Antibody Fv variants against the ribonuclease P protein component

Target, the ribonuclease P protein component of Carboxydothermus hydrogenoformans: MNKCRFLSKNEEYRNIYQNGRSIASRYFVVYYLKNEDEKKLPSFGISVSKKIGKAVVRNRLRRRLKEALKRLCFEFLPGYDYVIIPRLSFKNDEFSVILEQLLYIIKLMKRSIDNA

Starting Fv, numbered sequentially along each chain: VH: QVQLVESGGGVVRPGRSLRLSCAASGFTFSSYAMNWVRQAPGKGLEWVAYISRNLGITYYRDSVKGRFTISRDDSKNTLYLQMNSLRTEDTAVYYCARADAVGLPNNAPIFIMDVWGLGTTVTVSS VL: DIVMTQSPLSLSVTPGEPASISCRSSQSLDVGPGLSELDWYLQKPGHSPQLLIYLASKRHSGVPDRFSGSGSGTEYTLKISRVEAEDVGVYYCMQNWSTSLTFGQGTKLEIK

Folding the sequences together gives this model.
């Protein structure tokens, strides 16, 4: 049963960029926006820059990130919509490394939200 | 003066429960995340649990998950540790520690444990 | 869990001489350019722990400047330029990179 949702509309991405906050780690930027339903499961967008590589490279990275976010869905705060952006410095060696680095920026984001 | 004072330690048999308290004074308790850290006799420091200041975010060391519950009552300036199903390896001095967020030029808050209590002793033996 | 390994575990120093304590982590603790989530604590005999160094190299308020921290990645060092009698105790490194915090085993510093 898939409980988390992935954004499909450009308008959803634009809304998060325009109205959300962001946090950065060495390898990721995460935009986050509190939505109207504070109990709603997390929603995710993924944005991979053309500077990372050719389409086949970017699509592989999107698939890996999508799978990682499905696994980590409940580590994110409910009632937020997110856009996950890998930075150019990110070296995509192993799936376990992707999970570790996502968990790290989730921690930073939770600290930032809790201390606001 | 900024102060943390633990209480509620004692001698109990394995399988029993204890509730530790940590009374905070001299600062705005609700503005800080909190930790429990323990130290077995003659051994090193071991982190036990964390609670965030606002959102009720908690983390536990694996060996205490499901047995221990960290909580806080901001109206009483008090941190708690409910310890159920105690084992002999839980024998330790238990410290509470205040987590302060220090700023960085970037946006990421960093937590330090800048104020520690005096400790309360828990002994689990038959 | 991130494993923190200190060396030496015991250190005996003549007053006025330098001391150096190493800490190694099982993964990088780096969080940005020149920044690592590695802290140092001192526990004096009969006392609760006190913070010395945070972010690998930053001294906490009130810590004498004879204490310095350095390192990045997986390797970190605490140095005391001239050991004084009040420096006796057990020194711990700790990582706060993970949500599960871990300490090194401790290094006991004694005066010869």
């Amino acid at each position: 049963m898939n409980k988390c949702r992935f954004l499909s509309k450009n308008e959803e991405y634009r809304n998060i960029y325009q109205n959300g906050r962001s946090i950065a780690s060495r390898y990721f930027v995460v935009y986050y926006l509190k939505n109207e339903d504070e109990k709603k499961l997390p929603s995710f967008g993924i944005s991979v820059s053309k500077k990372i590589g050719k389409a086949v490279v970017r699509n592989r990275l999107r698939r890996r990130l999508k799978e990682a976010l499905k696994r980590l869905c409940f580590e994110f705060l409910p009632g937020y919509d997110y856009v996950i952006i890998p930075r150019l410095s990110f070296k995509n060696d192993e799936f376990s490394v992707i999970l570790e680095q996502l968990l790290y920026i989730i921690k930073l984001m939770k600290r930032s939200i809790d201390n606001a | 003066q900024v102060q943390l004072v633990e209480s509620g330690g004692g001698v109990v048999r394995p399988g029993r429960s204890l509730r530790l308290s940590c009374a905070a004074s001299g600062f705005t308790f609700s503005s800080y995340a909190m930790n429990w850290v323990r130290q077995a006799p003659g051994k090193g420091l071991e982190w036990v649990a964390y609670i965030s200041r606002n959102l009720g975010i908690t983390y536990y060391r694996d060996s205490v998950k499901g047995r221990f519950t960290i909580s806080r009552d901001d109206s009483k300036n008090t941190l708690y540790l409910q310890m159920n199903s105690l084992r002999t390896e839980d024998t330790a001095v238990y410290y509470c520690a205040r987590a302060d967020a220090v700023g960085l030029p970037n946006n990421a808050p960093i937590f330090i444990m800048d104020v520690w209590g005096l400790g309360t002793t828990v002994t689990v033996s038959s | 869990d991130i494993v923190m390994t200190q060396s030496p575990l015991s250190l005996s120093v003549t007053p006025g001489e330098p001391a150096s304590i190493s800490c190694r982590s099982s993964q990088s603790l780096d969080v940005g350019p020149g920044l690592s989530e590695l802290d140092w604590y001192l526990q004096k005999p009969g006392h609760s722990p006190q913070l010395l160094i945070y972010l690998a190299s930053k001294r906490h308020s009130g810590v004498p400047d004879r204490f310095s921290g350095s390192g990045s990645g997986t390797e970190y060092t605490l140095k005391i330029s001239r050991v004084e009698a009040e420096d006796v105790g057990v020194y711990y490194c700790m990582q706060n990179w993970s949500t599960s915090l871990t300490f090194g085993q401790g290094t006991k510093l004694e005066i010869k």

All structures here were predicted, and the binding outcomes were computed from them, not measured.

1. With heavy P109Y and light E37W, the modelled complex seemed more loosely bound than the starting design. Heavy Pro109 in CDR-H3 had rested against target Arg111 and hydrogen-bonded to it through the backbone. Light Glu37 in CDR-L1 had formed salt bridges with target Lys107 and Arg111 and a hydrogen bond to Tyr104. The mutant could not be placed reliably, so its contacts were unknown and neither swap could be blamed alone. The start remained the working design.

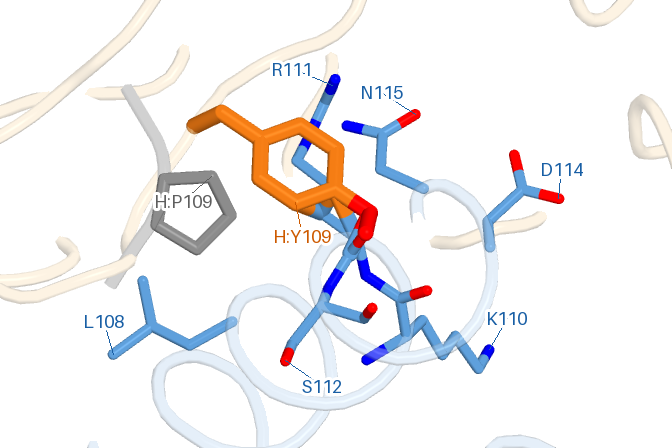
Heavy P109Y, with the old side chain gray, the new one orange, and target residues including Leu108, Arg111 and Asn115 blue. The close-ups each come from a single predicted structure, whose polar contacts are dashed; the discussion ignores those that don't recur across predictions.

2. Light E37Y alone was predicted to make a worse binder than the working design. Again no dependable pose emerged. Tyrosine lacks glutamate's negative charge, so the likely cost was the pairing with target Lys107 and Arg111, although the ring's bulk may also have mattered.

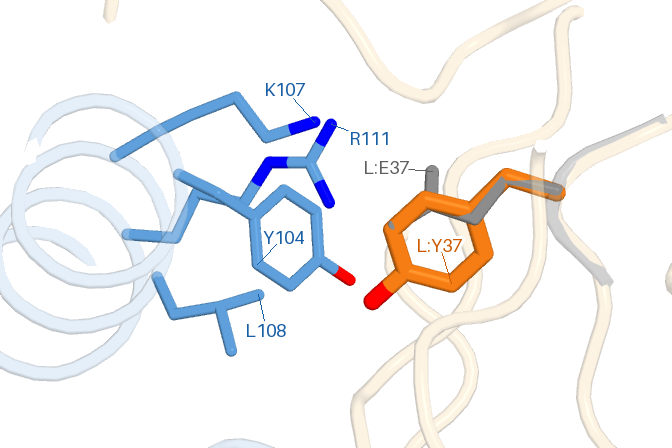
Light E37Y laid onto the earlier design's pose, with target Tyr104, Lys107, Leu108 and Arg111.

3. For heavy G103H with heavy P109V, predicted binding improved greatly relative to the working design. In CDR-H3, Gly103 had made no steady contact, and His103 only grazed target Asn115. Val109 kept proline's packing and backbone hydrogen bond with target Arg111. Elsewhere, heavy Asn107 gained hydrogen bonds to target Arg21 and the Ser22 backbone, while CDR-H2 gave up some to target Asp114 and Asn115. Replacing glycine and proline alters backbone freedom and may have let the loop settle differently, but neither swap was tested alone. Both were carried forward.

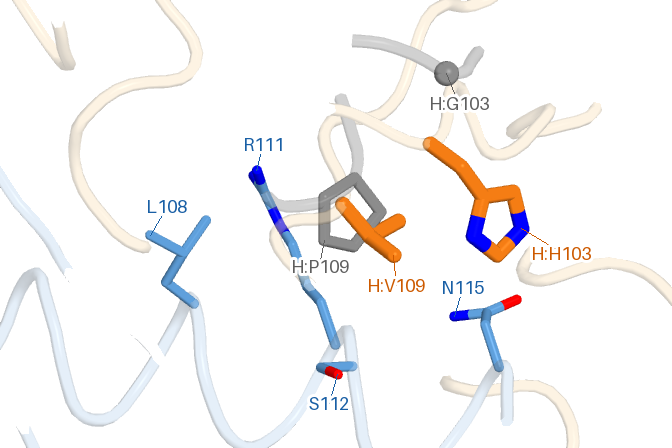
Heavy P109V and G103H, with target Leu108, Arg111, Ser112 and Asn115.

4. For the light W97Y and S98N mutant, binding was expected to deteriorate. In CDR-L3, Trp97 had lain against target Gln101 and Tyr104; the smaller Tyr97 kept Tyr104 and a backbone hydrogen bond to target Lys107 but lost Gln101. Light Ser98 had also bonded to Lys107 through its backbone, whereas Asn98 hardly reached it. Either loss could have contributed, and neither swap was kept.

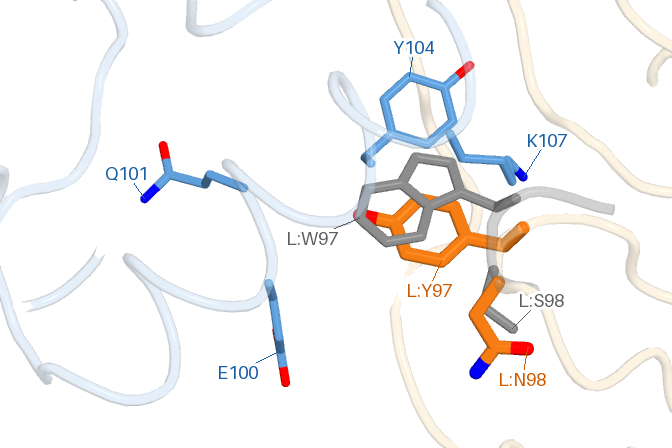
Light W97Y and S98N, with target Glu100, Gln101, Tyr104 and Lys107.

5. Heavy N106F, assessed against the target, gave about the same predicted affinity as the working design. Asn106 in CDR-H3 had skimmed the target strand at Ser22, Ile23 and Ala24. Phe106 settled against Ala24, but that small nonpolar contact apparently added little, and the swap was left out.

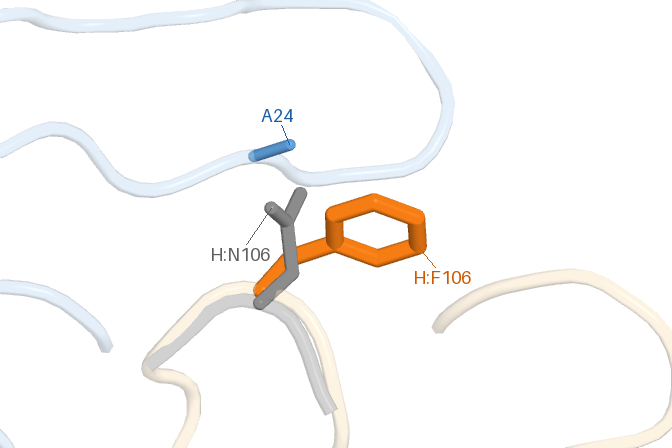
Heavy N106F, with target Ala24.

6. With light E37Y and S98Q, the modelled complex seemed far more loosely bound. Light Glu37 had held target Tyr104 by a hydrogen bond and Arg111 by a salt bridge, and the light Ser98 backbone had bonded to target Lys107. The mutant had no trustworthy pose. Losing the acid was again a plausible cause, but the steeper fall than in mutant 2 could not be assigned to S98Q, because the working design had also changed.

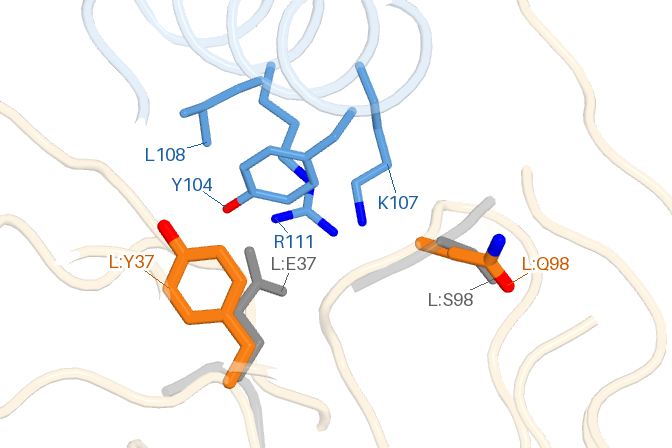
Light E37Y and S98Q laid onto the earlier design's pose, with target Tyr104, Lys107, Leu108 and Arg111.

7. Heavy S52R was predicted to make a far worse binder. Ser52 in CDR-H2 had sat just within reach of target Asp114. Arginine could in principle pair with that acid, yet the mutant's placement was uncertain. The long side chain may have lacked room, and serine stayed.

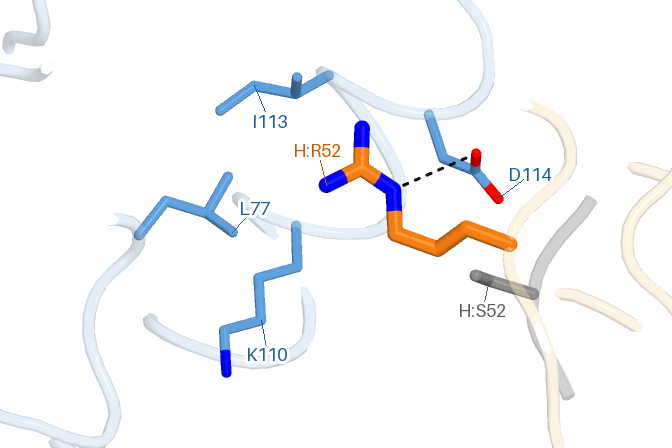
Heavy S52R, with target Leu77, Lys110, Ile113 and Asp114.

8. For heavy N54K, computed binding improved relative to the working design. Lys54 in CDR-H2 preserved asparagine's backbone hydrogen bond to target Asp114 and also leaned against that residue, as heavy Arg53 now did. Light Val31 lost its contact with target Tyr104. A positive charge near the aspartate may have helped, although no salt bridge appeared. The swap joined the working design.

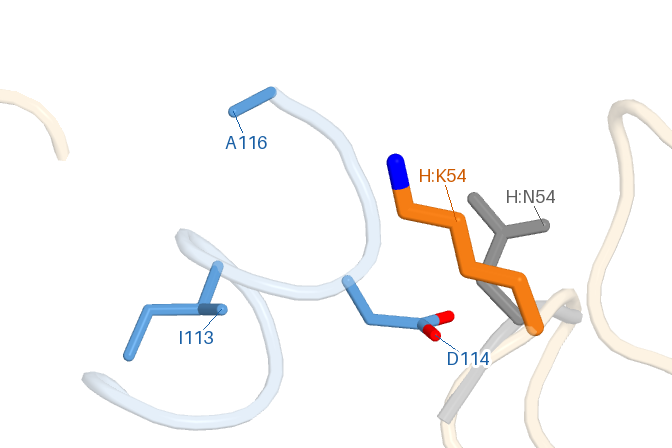
Heavy N54K, with target Ile113, Asp114 and Ala116.

9. For the heavy Y59N mutant, predicted binding persisted essentially unchanged. Tyr59 in CDR-H2 had only brushed target Lys107 and Lys110, and Asn59 made no lasting contact. Among the shifts elsewhere, target Lys107 gained a salt bridge with light Glu37 and lost its bond to the light Ser98 backbone. The ring seemed to contribute little, but the swap was not adopted.

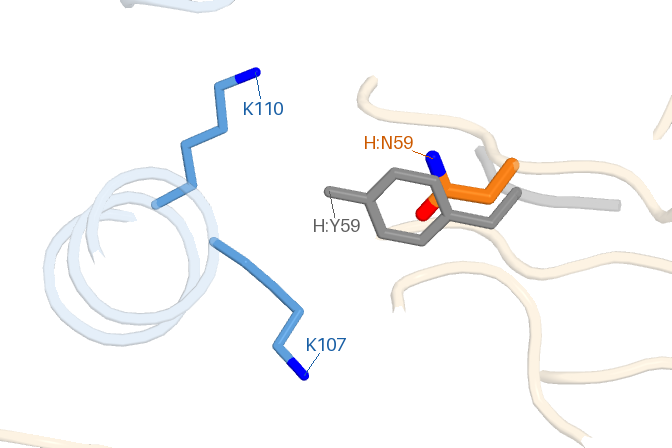
Heavy Y59N, with target Lys107 and Lys110.

10. Heavy F111E, assessed against the target, gave a gain in predicted affinity. Phe111 in CDR-H3 had lain against target Arg111; Glu111 kept that contact and added a hydrogen bond to target Asn115. Heavy Val109 gained packing with target Ser112 and Asn115, and light Glu37 with target Tyr104, while heavy Arg53 lost its packing with target Asp114. A polar side chain apparently suited this polar patch enough to offset the like charge of nearby Asp114. The swap was carried forward.

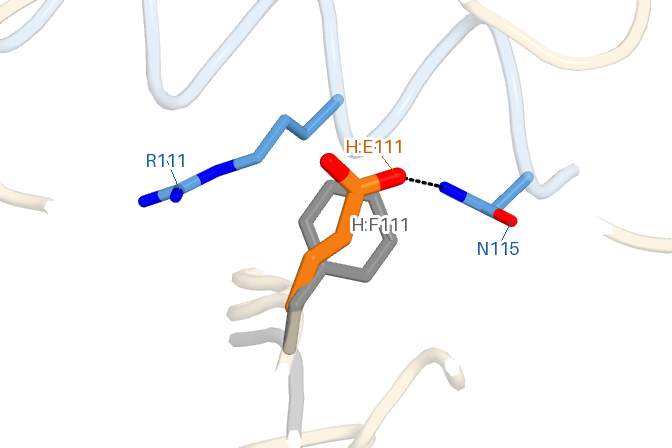
Heavy F111E, with target Arg111 and Asn115.

11. With heavy N106H, the modelled complex seemed about as tightly bound as the working design. Histidine replaced asparagine's glancing contacts with a firmer one at target Ala24. Heavy Arg53 gained a hydrogen bond to the target Ala116 backbone, but heavy Ala108 and Val109 lost their packing with target Leu108 and Asn115, respectively. These changes may have cancelled, and Asn106 stayed.

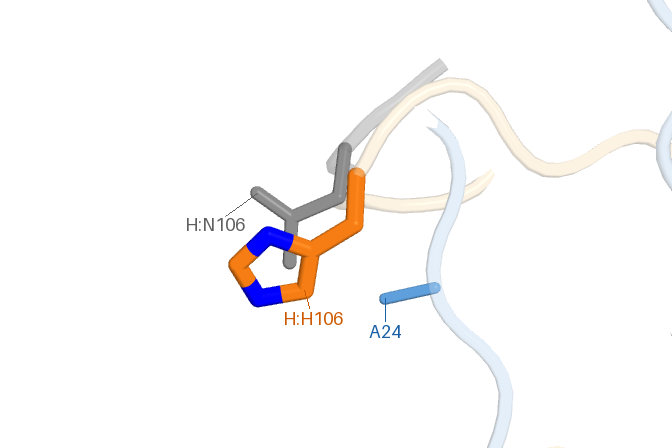
Heavy N106H, with target Ala24.

12. Heavy N106F, now in a design carrying heavy Lys54 and Glu111, was predicted to be a roughly neutral change. Unlike the loosely placed asparagine, Phe106 met target Ala24 through both packing and a hydrogen bond between backbones. Heavy Asn107 gained contact with target Ile23, while heavy Val109 lost target Asn115. Closer contact with the strand again brought no net benefit, and the swap was dropped.

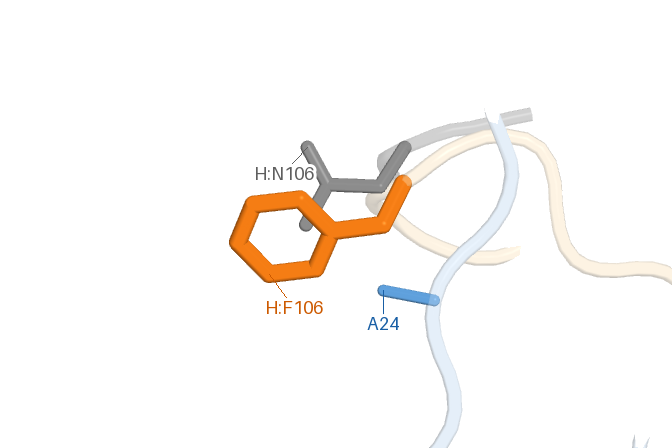
Heavy N106F, with target Ala24.

13. For heavy S52L, predicted binding deteriorated sharply relative to the working design. Leu52 pressed against target Asp114, which serine had scarcely reached. In CDR-H3, Ala101 lost contact with target Asn115, and Asn107 lost its hydrogen bonds to target Arg21 and Tyr32. Taken with S52R, this suggested that bulk here, charged or nonpolar, disturbed the seating of the Fv. Serine was retained.

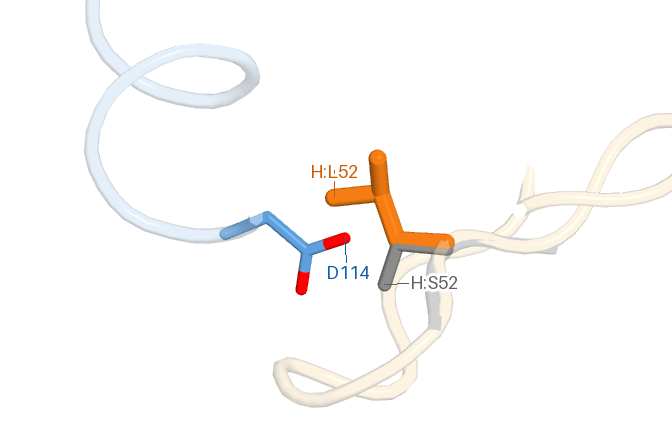
Heavy S52L, with target Asp114.

14. For the light N96D mutant, binding was expected to deteriorate. Asn96 in CDR-L3 had hydrogen-bonded to target Lys107 through both backbone and side chain. Asp96 kept the backbone bond and formed salt bridges with target Lys107 and Arg111. The heavy chain gained some contacts, though its Ala101 and Val109 lost packing with target Asn115 and Ser112, respectively. The contacts did not clearly explain the decline, and the swap was not kept.

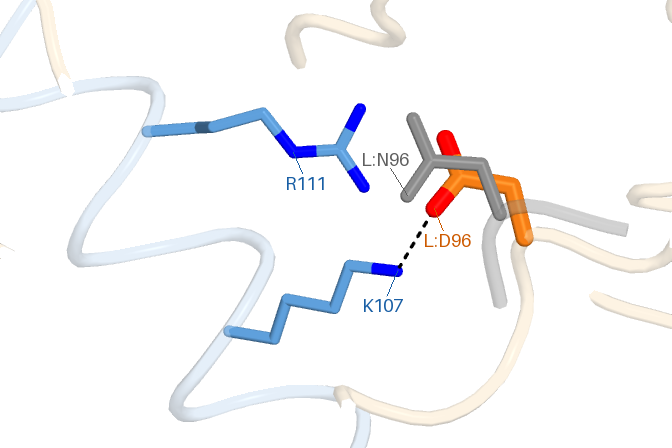
Light N96D, with target Lys107 and Arg111.

The best design overall was mutant 10, which carried heavy N54K, G103H, P109V and F111E with an unchanged light chain. Its interface was modelled with confidence, and its predicted binding was far better than that of the start.

Final Fv: VH: QVQLVESGGGVVRPGRSLRLSCAASGFTFSSYAMNWVRQAPGKGLEWVAYISRKLGITYYRDSVKGRFTISRDDSKNTLYLQMNSLRTEDTAVYYCARADAVHLPNNAVIEIMDVWGLGTTVTVSS VL: DIVMTQSPLSLSVTPGEPASISCRSSQSLDVGPGLSELDWYLQKPGHSPQLLIYLASKRHSGVPDRFSGSGSGTEYTLKISRVEAEDVGVYYCMQNWSTSLTFGQGTKLEIK

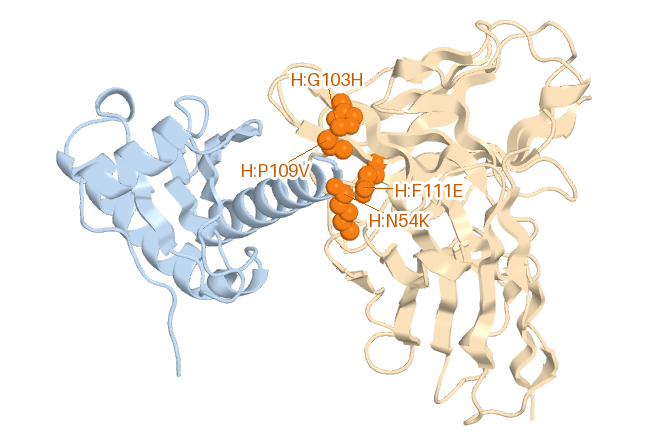
The whole final complex, with the target pale blue, the binder pale orange and the side chains that differ from the start as orange spheres.

The predictions favored a binder that followed the target's helical surface from Gln101 to Asn115. On the light chain, they favored an acid at position 37 facing target Arg111 and Tyr104, neutral Asn96 at target Lys107, and the Trp97 and Ser98 pair, with the large ring against target Gln101 and Tyr104. Light Asp30 and Val31 also held target Arg26, though neither was varied.

On the heavy chain, they favored a small residue at 52 and lysine at 54, with the backbone of residues 53 to 55 bonding to target Asp114. In CDR-H3 they favored His103 and Val109 together, and glutamate at 111 to reach target Asn115. Polar heavy Asn107, never varied, linked target Arg21, Ser22 and Tyr32 in the strands with Ser112 in the helix. Heavy positions 59 and 106 were indifferent to the swaps tried. The predictions argued against bulk at heavy 52, aromatic replacements for light Glu37, and aspartate at light 96 despite its added salt bridges.